Mutating a minibinder against a metal-dependent transcriptional regulator

The target is a metal-dependent transcriptional regulator from Methanomicrobiales.

Target sequence: MQSGEEEVSPRKAEYLKYILESEGCVKTTDIAHNFGISPSTGTKAIREMAEAGLLFHTPYAGAILTEKGEHIAQFIQRRHRILALLLSHYGFTPGEACAEVKRFEHHVSRDAVNRICASLGHPMMSVCGRIKHEEGCCIESTE

Starting binder sequence: LKDMLLEIARQFEEQFREAGHNSGAFFRRVRQIIREAGSAREIIRELERHKRSLKGRPFRFIRRVIILLVNYVEDNN

This is the structural model for those sequences.
């Protein structure tokens, strides 16, 4: 999962995070509407994500996150929230932290995110929302 | 509509199984609801009822299917 998560383009990462935050499913047109892009560009993005196994796309009803897609989207959300919390320790307001993290987060590996999370004490809350840790994800062994 | 929903159930049952989840009884019930209903609105109603007893992956799956069906019904007026 690490390489697949790290190889998702910044734009598709934003789409996956949006879909996760939209209850895990969207209409075919929602991507275009929310991100201000053409309908054909939005549909192409959904099709490409479906071909990668991240979405199940139905022509008339929309798209649903697959198990693989949800796992990747959850990492993308967690990465954002951990990095935003990190920046808040350096004088960024919540809005400033979220905007700055968006500029570079796609370059940050799962290993780096996990090390930063550990150094911050495995926080449960970021300036931009709750941090959802998977059991055993970044925290060793305690079960 | 039913064919689409049954295909969704088939593919997600496979995905649950690949992830190590025993989900056969859950998906048998989902398929039963889809097959026995007389309308999309009846499917929604029965899935909402079933959802109330669920948690985790089955709950999220059902919620997403309900949203997809509601969108379908709204788009077809």
């Amino acid at each position: 999962m690490q390489s697949g998560e790290e190889e998702v383009s910044p734009r598709k990462a934003e789409y996956l995070k949006y879909i996760l935050e939209s209850e895990g499913c969207v209409k075919t047109t929602d991507i275009a509407h929310n991100f201000g892009i053409s309908p054909s560009t939005g549909t192409k993005a959904i099709r490409e994500m479906a071909e990668a196994g991240l979405l199940f796309h139905t022509p008339y009803a929309g798209a649903i996150l697959t198990e693989k897609g949800e796992h990747i989207a959850q990492f993308i959300q967690r990465r954002h929230r951990i990095l935003a919390l990190l920046l808040s320790h350096y004088g960024f307001t919540p809005g400033e932290a979220c905007a700055e993290v968006k500029r570079f987060e796609h370059h940050v590996s799962r290993d780096a995110v996990n090390r930063i999370c550990a150094s911050l004490g495995h926080p449960m809350m970021s300036v931009c929302g709750r941090i959802k840790h998977e059991e055993g994800c970044c925290i060793e062994s305690t079960e | 509509l039913k064919d689409m929903l049954l295909e969704i159930a088939r593919q997600f049952e496979e995905q649950f199984r690949e992830a190590g989840h025993n989900s056969g009884a859950f998906f048998r019930r989902v398929r039963q609801i889809i097959r026995e209903a007389g309308s999309a609105r009846e499917i929604i109603r029965e899935l909402e009822r079933h959802k109330r007893s669920l948690k985790g992956r089955p709950f999220r799956f059902i919620r997403r299917v309900i949203i997809l069906l509601v969108n379908y019904v709204e788009d077809n007026n």

All structures and binding effects described here are computed predictions, and none has been measured.

The first mutant, P58R, replaces a proline in a binder loop that makes no lasting contact with the target. The mutation is predicted to be neutral, so the starting design remains the baseline. The arginine finds no partner either, which probably explains why the added charge makes no difference.

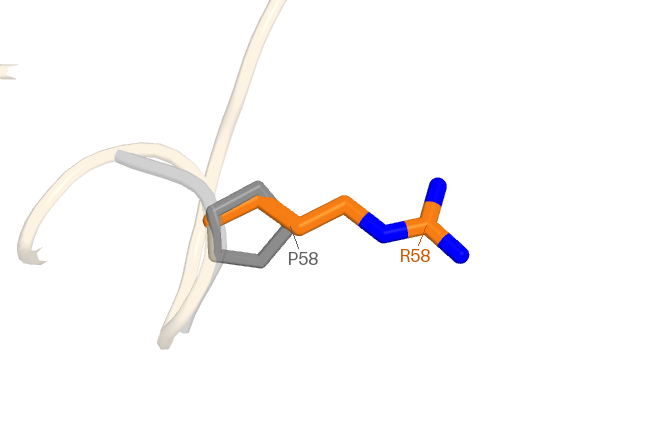
P58R, with the old side chain in gray and the new one in orange; target residues, blue in close-ups, are too distant to appear here. The close-ups each come from a single predicted structure, whose polar contacts are dashed; the text goes by what most predictions agree on, which may be fewer bonds.

L68I alters a leucine on binder helix 4 that rests against the target's Ala61 and Ile64. Computed binding is essentially unchanged, and the leucine stays. Isoleucine reaches the same residues, while the binder's Met4 picks up target Tyr60 and its Ile8 picks up target Ile64. One aliphatic side chain seems able to stand in for another of the same size.

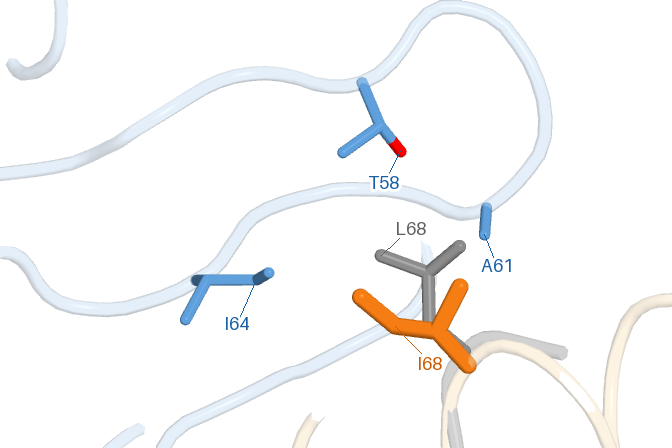
L68I beside target Thr58, Ala61 and Ile64.

On binder helix 1, Q15H replaces a glutamine that touches target Thr66 and Glu67 and hydrogen-bonds to the Glu67 backbone. This mutant comes out behind in the prediction and is dropped. Histidine holds on to Thr66 alone, and the binder's Phe16 also loses target Glu67, although binder Arg57 now lies against it. The likely cost is the hydrogen bond, which a flexible amide can reach more easily than a ring.

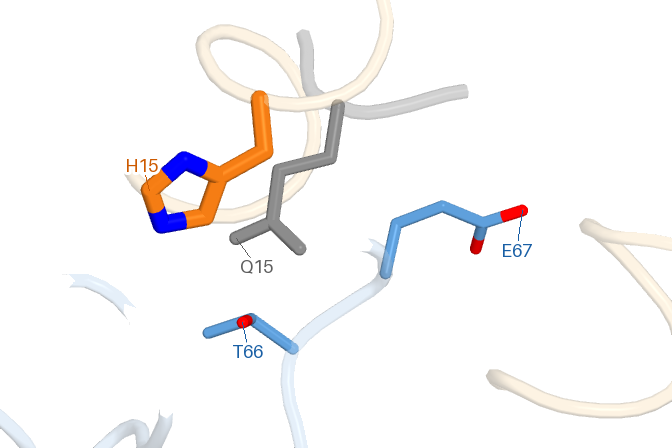
Q15H with target Thr66 and Glu67.

I8W puts a much larger side chain on helix 1, where the binder's isoleucine lies against target Phe56 and Thr58. Computed binding goes up, and this mutant becomes the baseline. The tryptophan contacts target Tyr60 and Ala61, and the binder settles into a shifted position. Its Gln11 and Phe12 now reach target Thr58, and its Gln15 hydrogen-bonds to the backbone of target His57. In exchange, binder Met4, Gln11 and Phe12 give up target Thr58, Phe56 and Thr66, respectively. The gain may come from the broad indole covering the target loop, from the reseating of the helix, or from both.

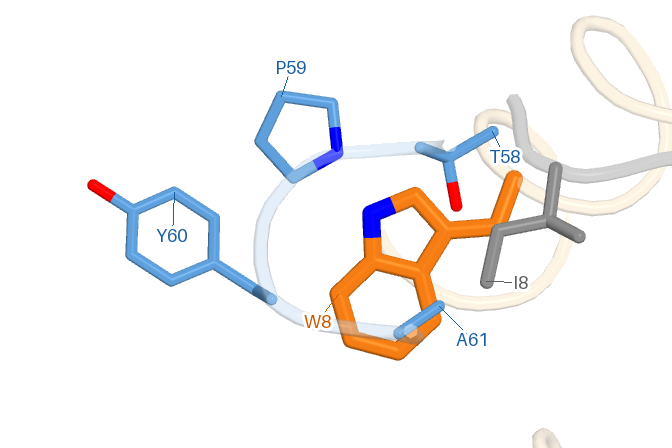
I8W near target Thr58, Pro59, Tyr60 and Ala61, with the old binder superposed on the new pose.

With Trp8 in place, V30A trims a valine on binder helix 2 that does not engage the target. The mutation is predicted to be strongly deleterious and is discarded. Alanine makes no target contact either, yet the interface changes. Target Tyr60 trades binder Trp8 for Met4, binder Phe61 exchanges target Thr66 for Phe56, and binder Arg60 loses its packing against target Glu70. The valine may support the binder's own core and so help position the binding helices, though the contacts alone cannot establish that.

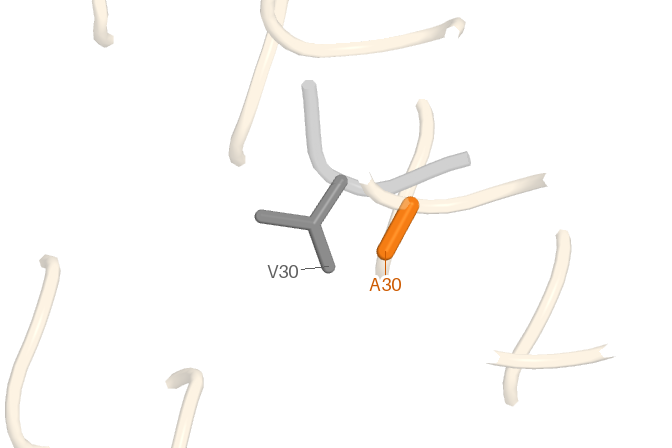
V30A, with no target residue near enough to draw.

L68Y changes the binder leucine that, in the shifted pose, sits among target Cys25, Gly62, Ala63 and Ile64. Computed binding goes down sharply, so the leucine is kept. The mutant cannot be placed reliably on the target, which leaves no new contacts to interpret. A plausible reading is that tyrosine is too long, and too polar at its tip, for this snug patch.

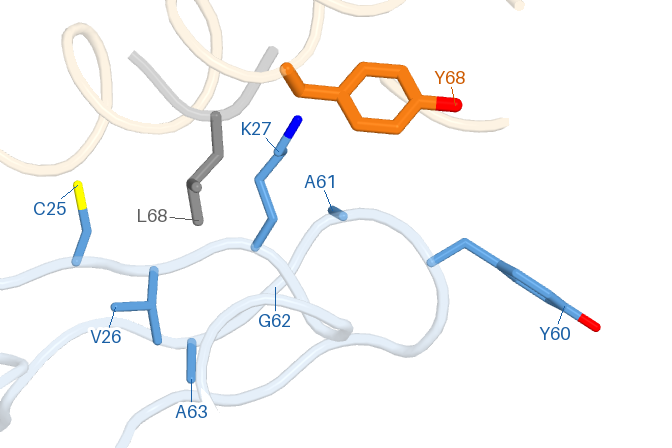
L68Y superposed on the earlier pose, among target residues including Cys25, Val26, Gly62 and Ala63.

Q15V removes the amide of binder Gln15, which now leans on target Phe56 and hydrogen-bonds to the His57 backbone. The mutant comes out far behind in the prediction and is set aside. Valine still touches Phe56, but its side chain cannot hydrogen-bond, and its beta branch is less comfortable in a helix. Histidine also lost a backbone hydrogen bond in the earlier pose, so that bond is probably what glutamine contributes in both settings.

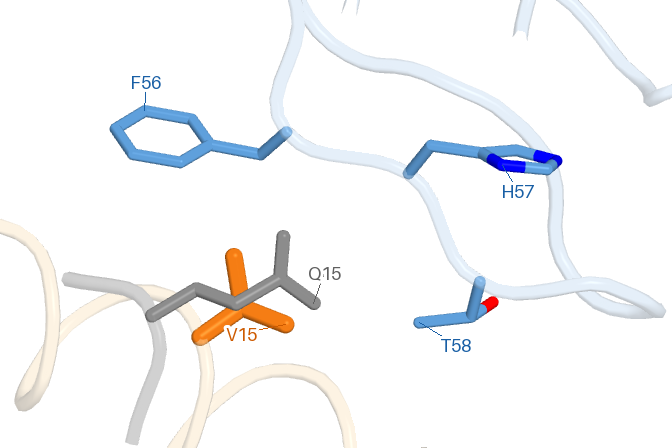
Q15V alongside target Phe56, His57 and Thr58.

L68I is now made in the Trp8 background, where the binder's leucine contacts target Cys25, Gly62, Ala63 and Ile64. It is predicted to be neutral, and the baseline stands. Isoleucine swaps target Ala63 for Ala61 and retains the rest. In either pose, the site appears to tolerate different branching when size and hydrophobicity are preserved.

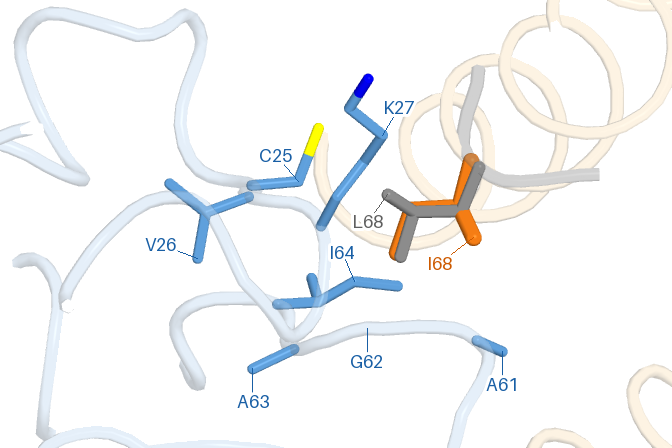
L68I among target residues including Cys25, Ala61, Gly62, Ala63 and Ile64.

R60H replaces an arginine on binder helix 4 that lies against target Glu70 and forms a salt bridge with it. The mutant comes out level in the prediction and is not adopted. Histidine stays against Glu70 and hydrogen-bonds to it, while binder Ile67 gains a contact with target Glu23. A hydrogen bond apparently serves about as well as a salt bridge here.

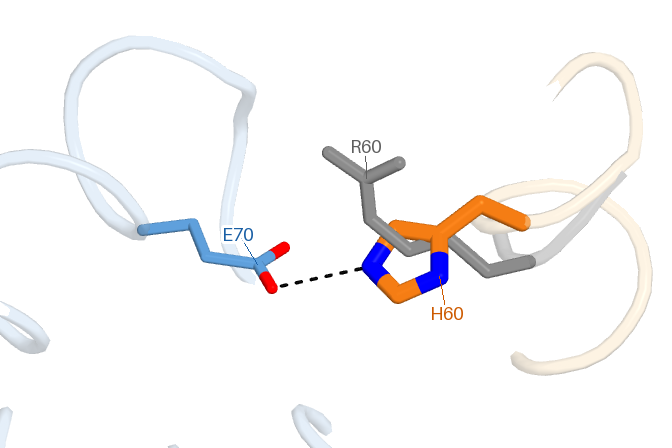
R60H next to target Glu70.

One turn along the helix, R64F replaces a binder arginine that hydrogen-bonds to the backbone of target Glu23, runs across Gly24, Cys25 and Ile64, and pairs with Glu70. Computed binding goes down a long way, and the arginine stays. No dependable binding mode emerges for the mutant. Phenylalanine offers nonpolar surface but can supply neither the hydrogen bond nor the charge, which likely accounts for the loss.

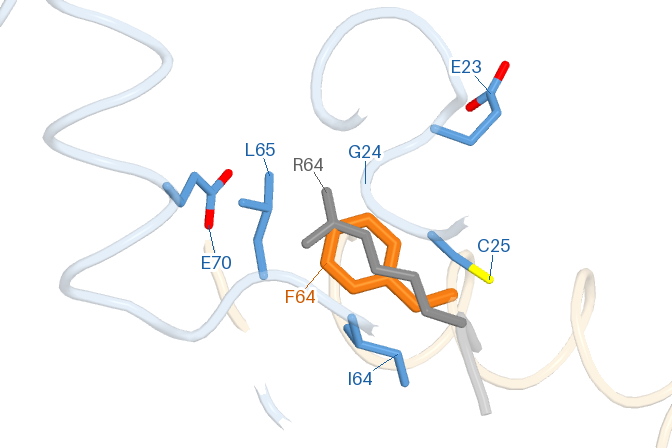
R64F with target Glu23, Gly24, Cys25, Ile64, Leu65 and Glu70.

L68H puts an imidazole where the binder's leucine meets target Cys25, Gly62, Ala63 and Ile64. This is predicted to be highly deleterious and is rejected. Histidine touches target Ala61 and Gly62 and hydrogen-bonds to the Ala61 backbone, but it loses Cys25, Ala63 and Ile64. The new bond does not seem to repay the lost hydrophobic packing. Together with the tyrosine and isoleucine results, this suggests a preference for aliphatic side chains over polar rings.

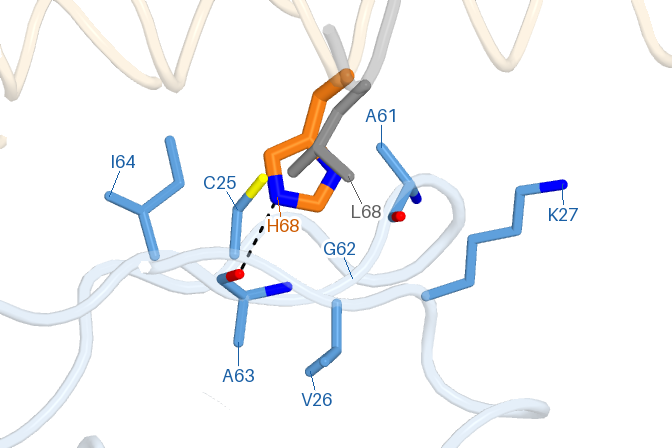
L68H amid target residues including Cys25, Ala61, Gly62 and Ile64.

F12T takes the ring off binder Phe12, which lies over target Phe56, Thr58, Ala61 and Ile64. In the prediction the mutant comes out far behind, and the baseline is unchanged. Its position on the target is too uncertain to assign contacts. Threonine is presumably too small and polar to cover this largely nonpolar surface in the middle of the interface.

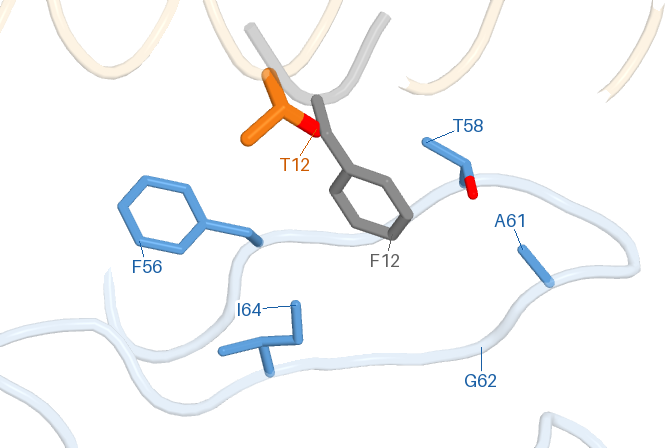
F12T superposed on the earlier pose, with target Phe56, Thr58, Ala61, Gly62 and Ile64.

R64K substitutes lysine for the binder arginine that links the target's Glu23 backbone to Glu70 while touching Gly24, Cys25 and Ile64. Computed binding goes down steeply, and the mutant is dropped. Lysine keeps the salt bridge and the contacts with Gly24 and Ile64, but it loses Cys25 and moves its hydrogen bond to the backbone of target Leu65. The binder also shifts: its Trp8 leaves target Tyr60 for Phe56 and Ile64, and its Gln11 and Phe12 lose target Thr58. Since neither phenylalanine nor lysine substitutes, the site probably needs arginine's reach and its ability to donate hydrogen bonds in several directions.

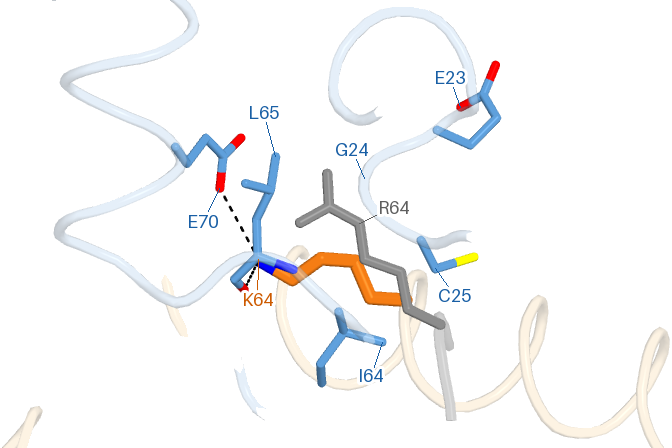
R64K with target Glu23, Gly24, Cys25, Ile64, Leu65 and Glu70.

V73I slightly enlarges a valine on binder helix 4 that has no persistent contact with the target. The mutation is predicted to be beneficial and joins I8W in the baseline. Isoleucine also stays off the interface, but binder Arg57 gains a salt bridge with target Glu70. Better packing within the binder or a steadier helix could be responsible, though the contacts do not show how the change would reach that loop.

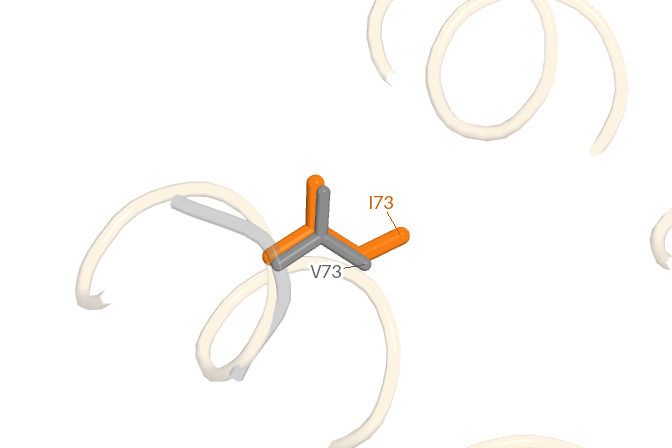
V73I, with no target residue within drawing range.

R57N removes the charge from the binder loop arginine that now pairs with target Glu70. Computed binding holds about steady, and the arginine is retained. Asparagine makes no stable target contact, while binder Leu68 adds one with target Val26. The salt bridge thus looks dispensable, perhaps because binder Arg60 and Arg64 already engage Glu70, and it is unlikely to explain the gain from V73I by itself.

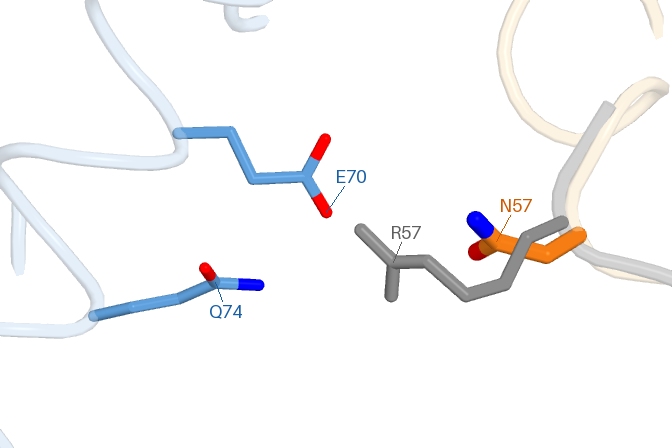
R57N near target Glu70 and Gln74.

E13D shortens a glutamate on binder helix 1 that has no regular partner on the target. The mutant comes out even with the baseline in the prediction and is not carried forward. Aspartate likewise stays clear of the target, so keeping the same charge outside the interface probably disturbs little.

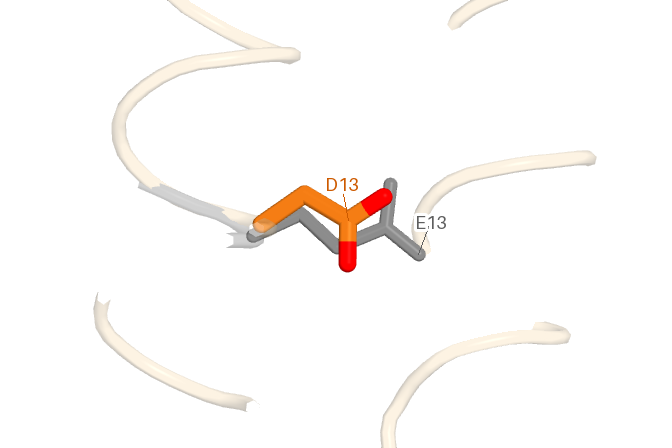
E13D, with no target residue close enough to show.

H50Y replaces a histidine on binder helix 3 that sits apart from the target. Computed binding goes up, and the mutation enters the baseline. Tyrosine makes no lasting target contact either, so the contacts do not explain the gain. An effect on the binder's own fold is possible.

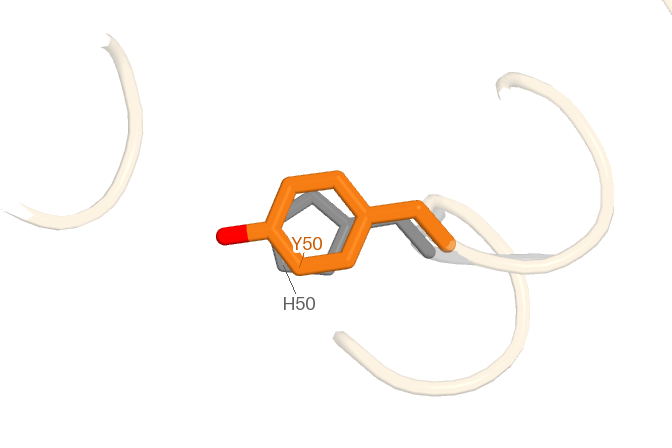
H50Y, with no target residue near enough to appear.

The best design is I8W+H50Y+V73I, which comes out far ahead of the starting binder in the prediction and has a confidently modelled interface.

Final binder sequence: LKDMLLEWARQFEEQFREAGHNSGAFFRRVRQIIREAGSAREIIRELERYKRSLKGRPFRFIRRVIILLVNYIEDNN

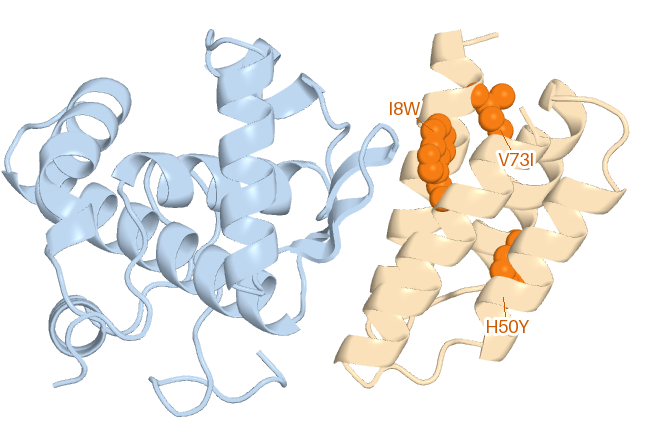
The final complex, with the target in pale blue, the binder in pale orange and the side chains from I8W+H50Y+V73I as orange spheres.

The predictions favor a binder that covers the target's strands and adjoining loops with hydrophobic side chains from helices 1 and 4, secured by well-placed polar groups. On helix 1, that means tryptophan at position 8 against target Thr58, Tyr60 and Ala61, phenylalanine at 12 over target Phe56 and Ile64, and glutamine at 15 to hydrogen-bond with the target's His57 backbone and Thr58. On helix 4, it means arginine at 64 to span the target's Glu23 backbone and Glu70, and leucine or isoleucine at 68 against target Cys25 and Ile64.

There is more latitude at binder positions 57 and 60, where either salt bridge to target Glu70 can be given up individually at little predicted cost. Away from the interface, the predictions prefer valine at 30, tyrosine at 50 and isoleucine at 73, each larger than the alternative tried. The changes they disfavor are a small polar residue at 12, loss of the amide at 15, alanine at 30, lysine or phenylalanine at 64, and a polar ring at 68.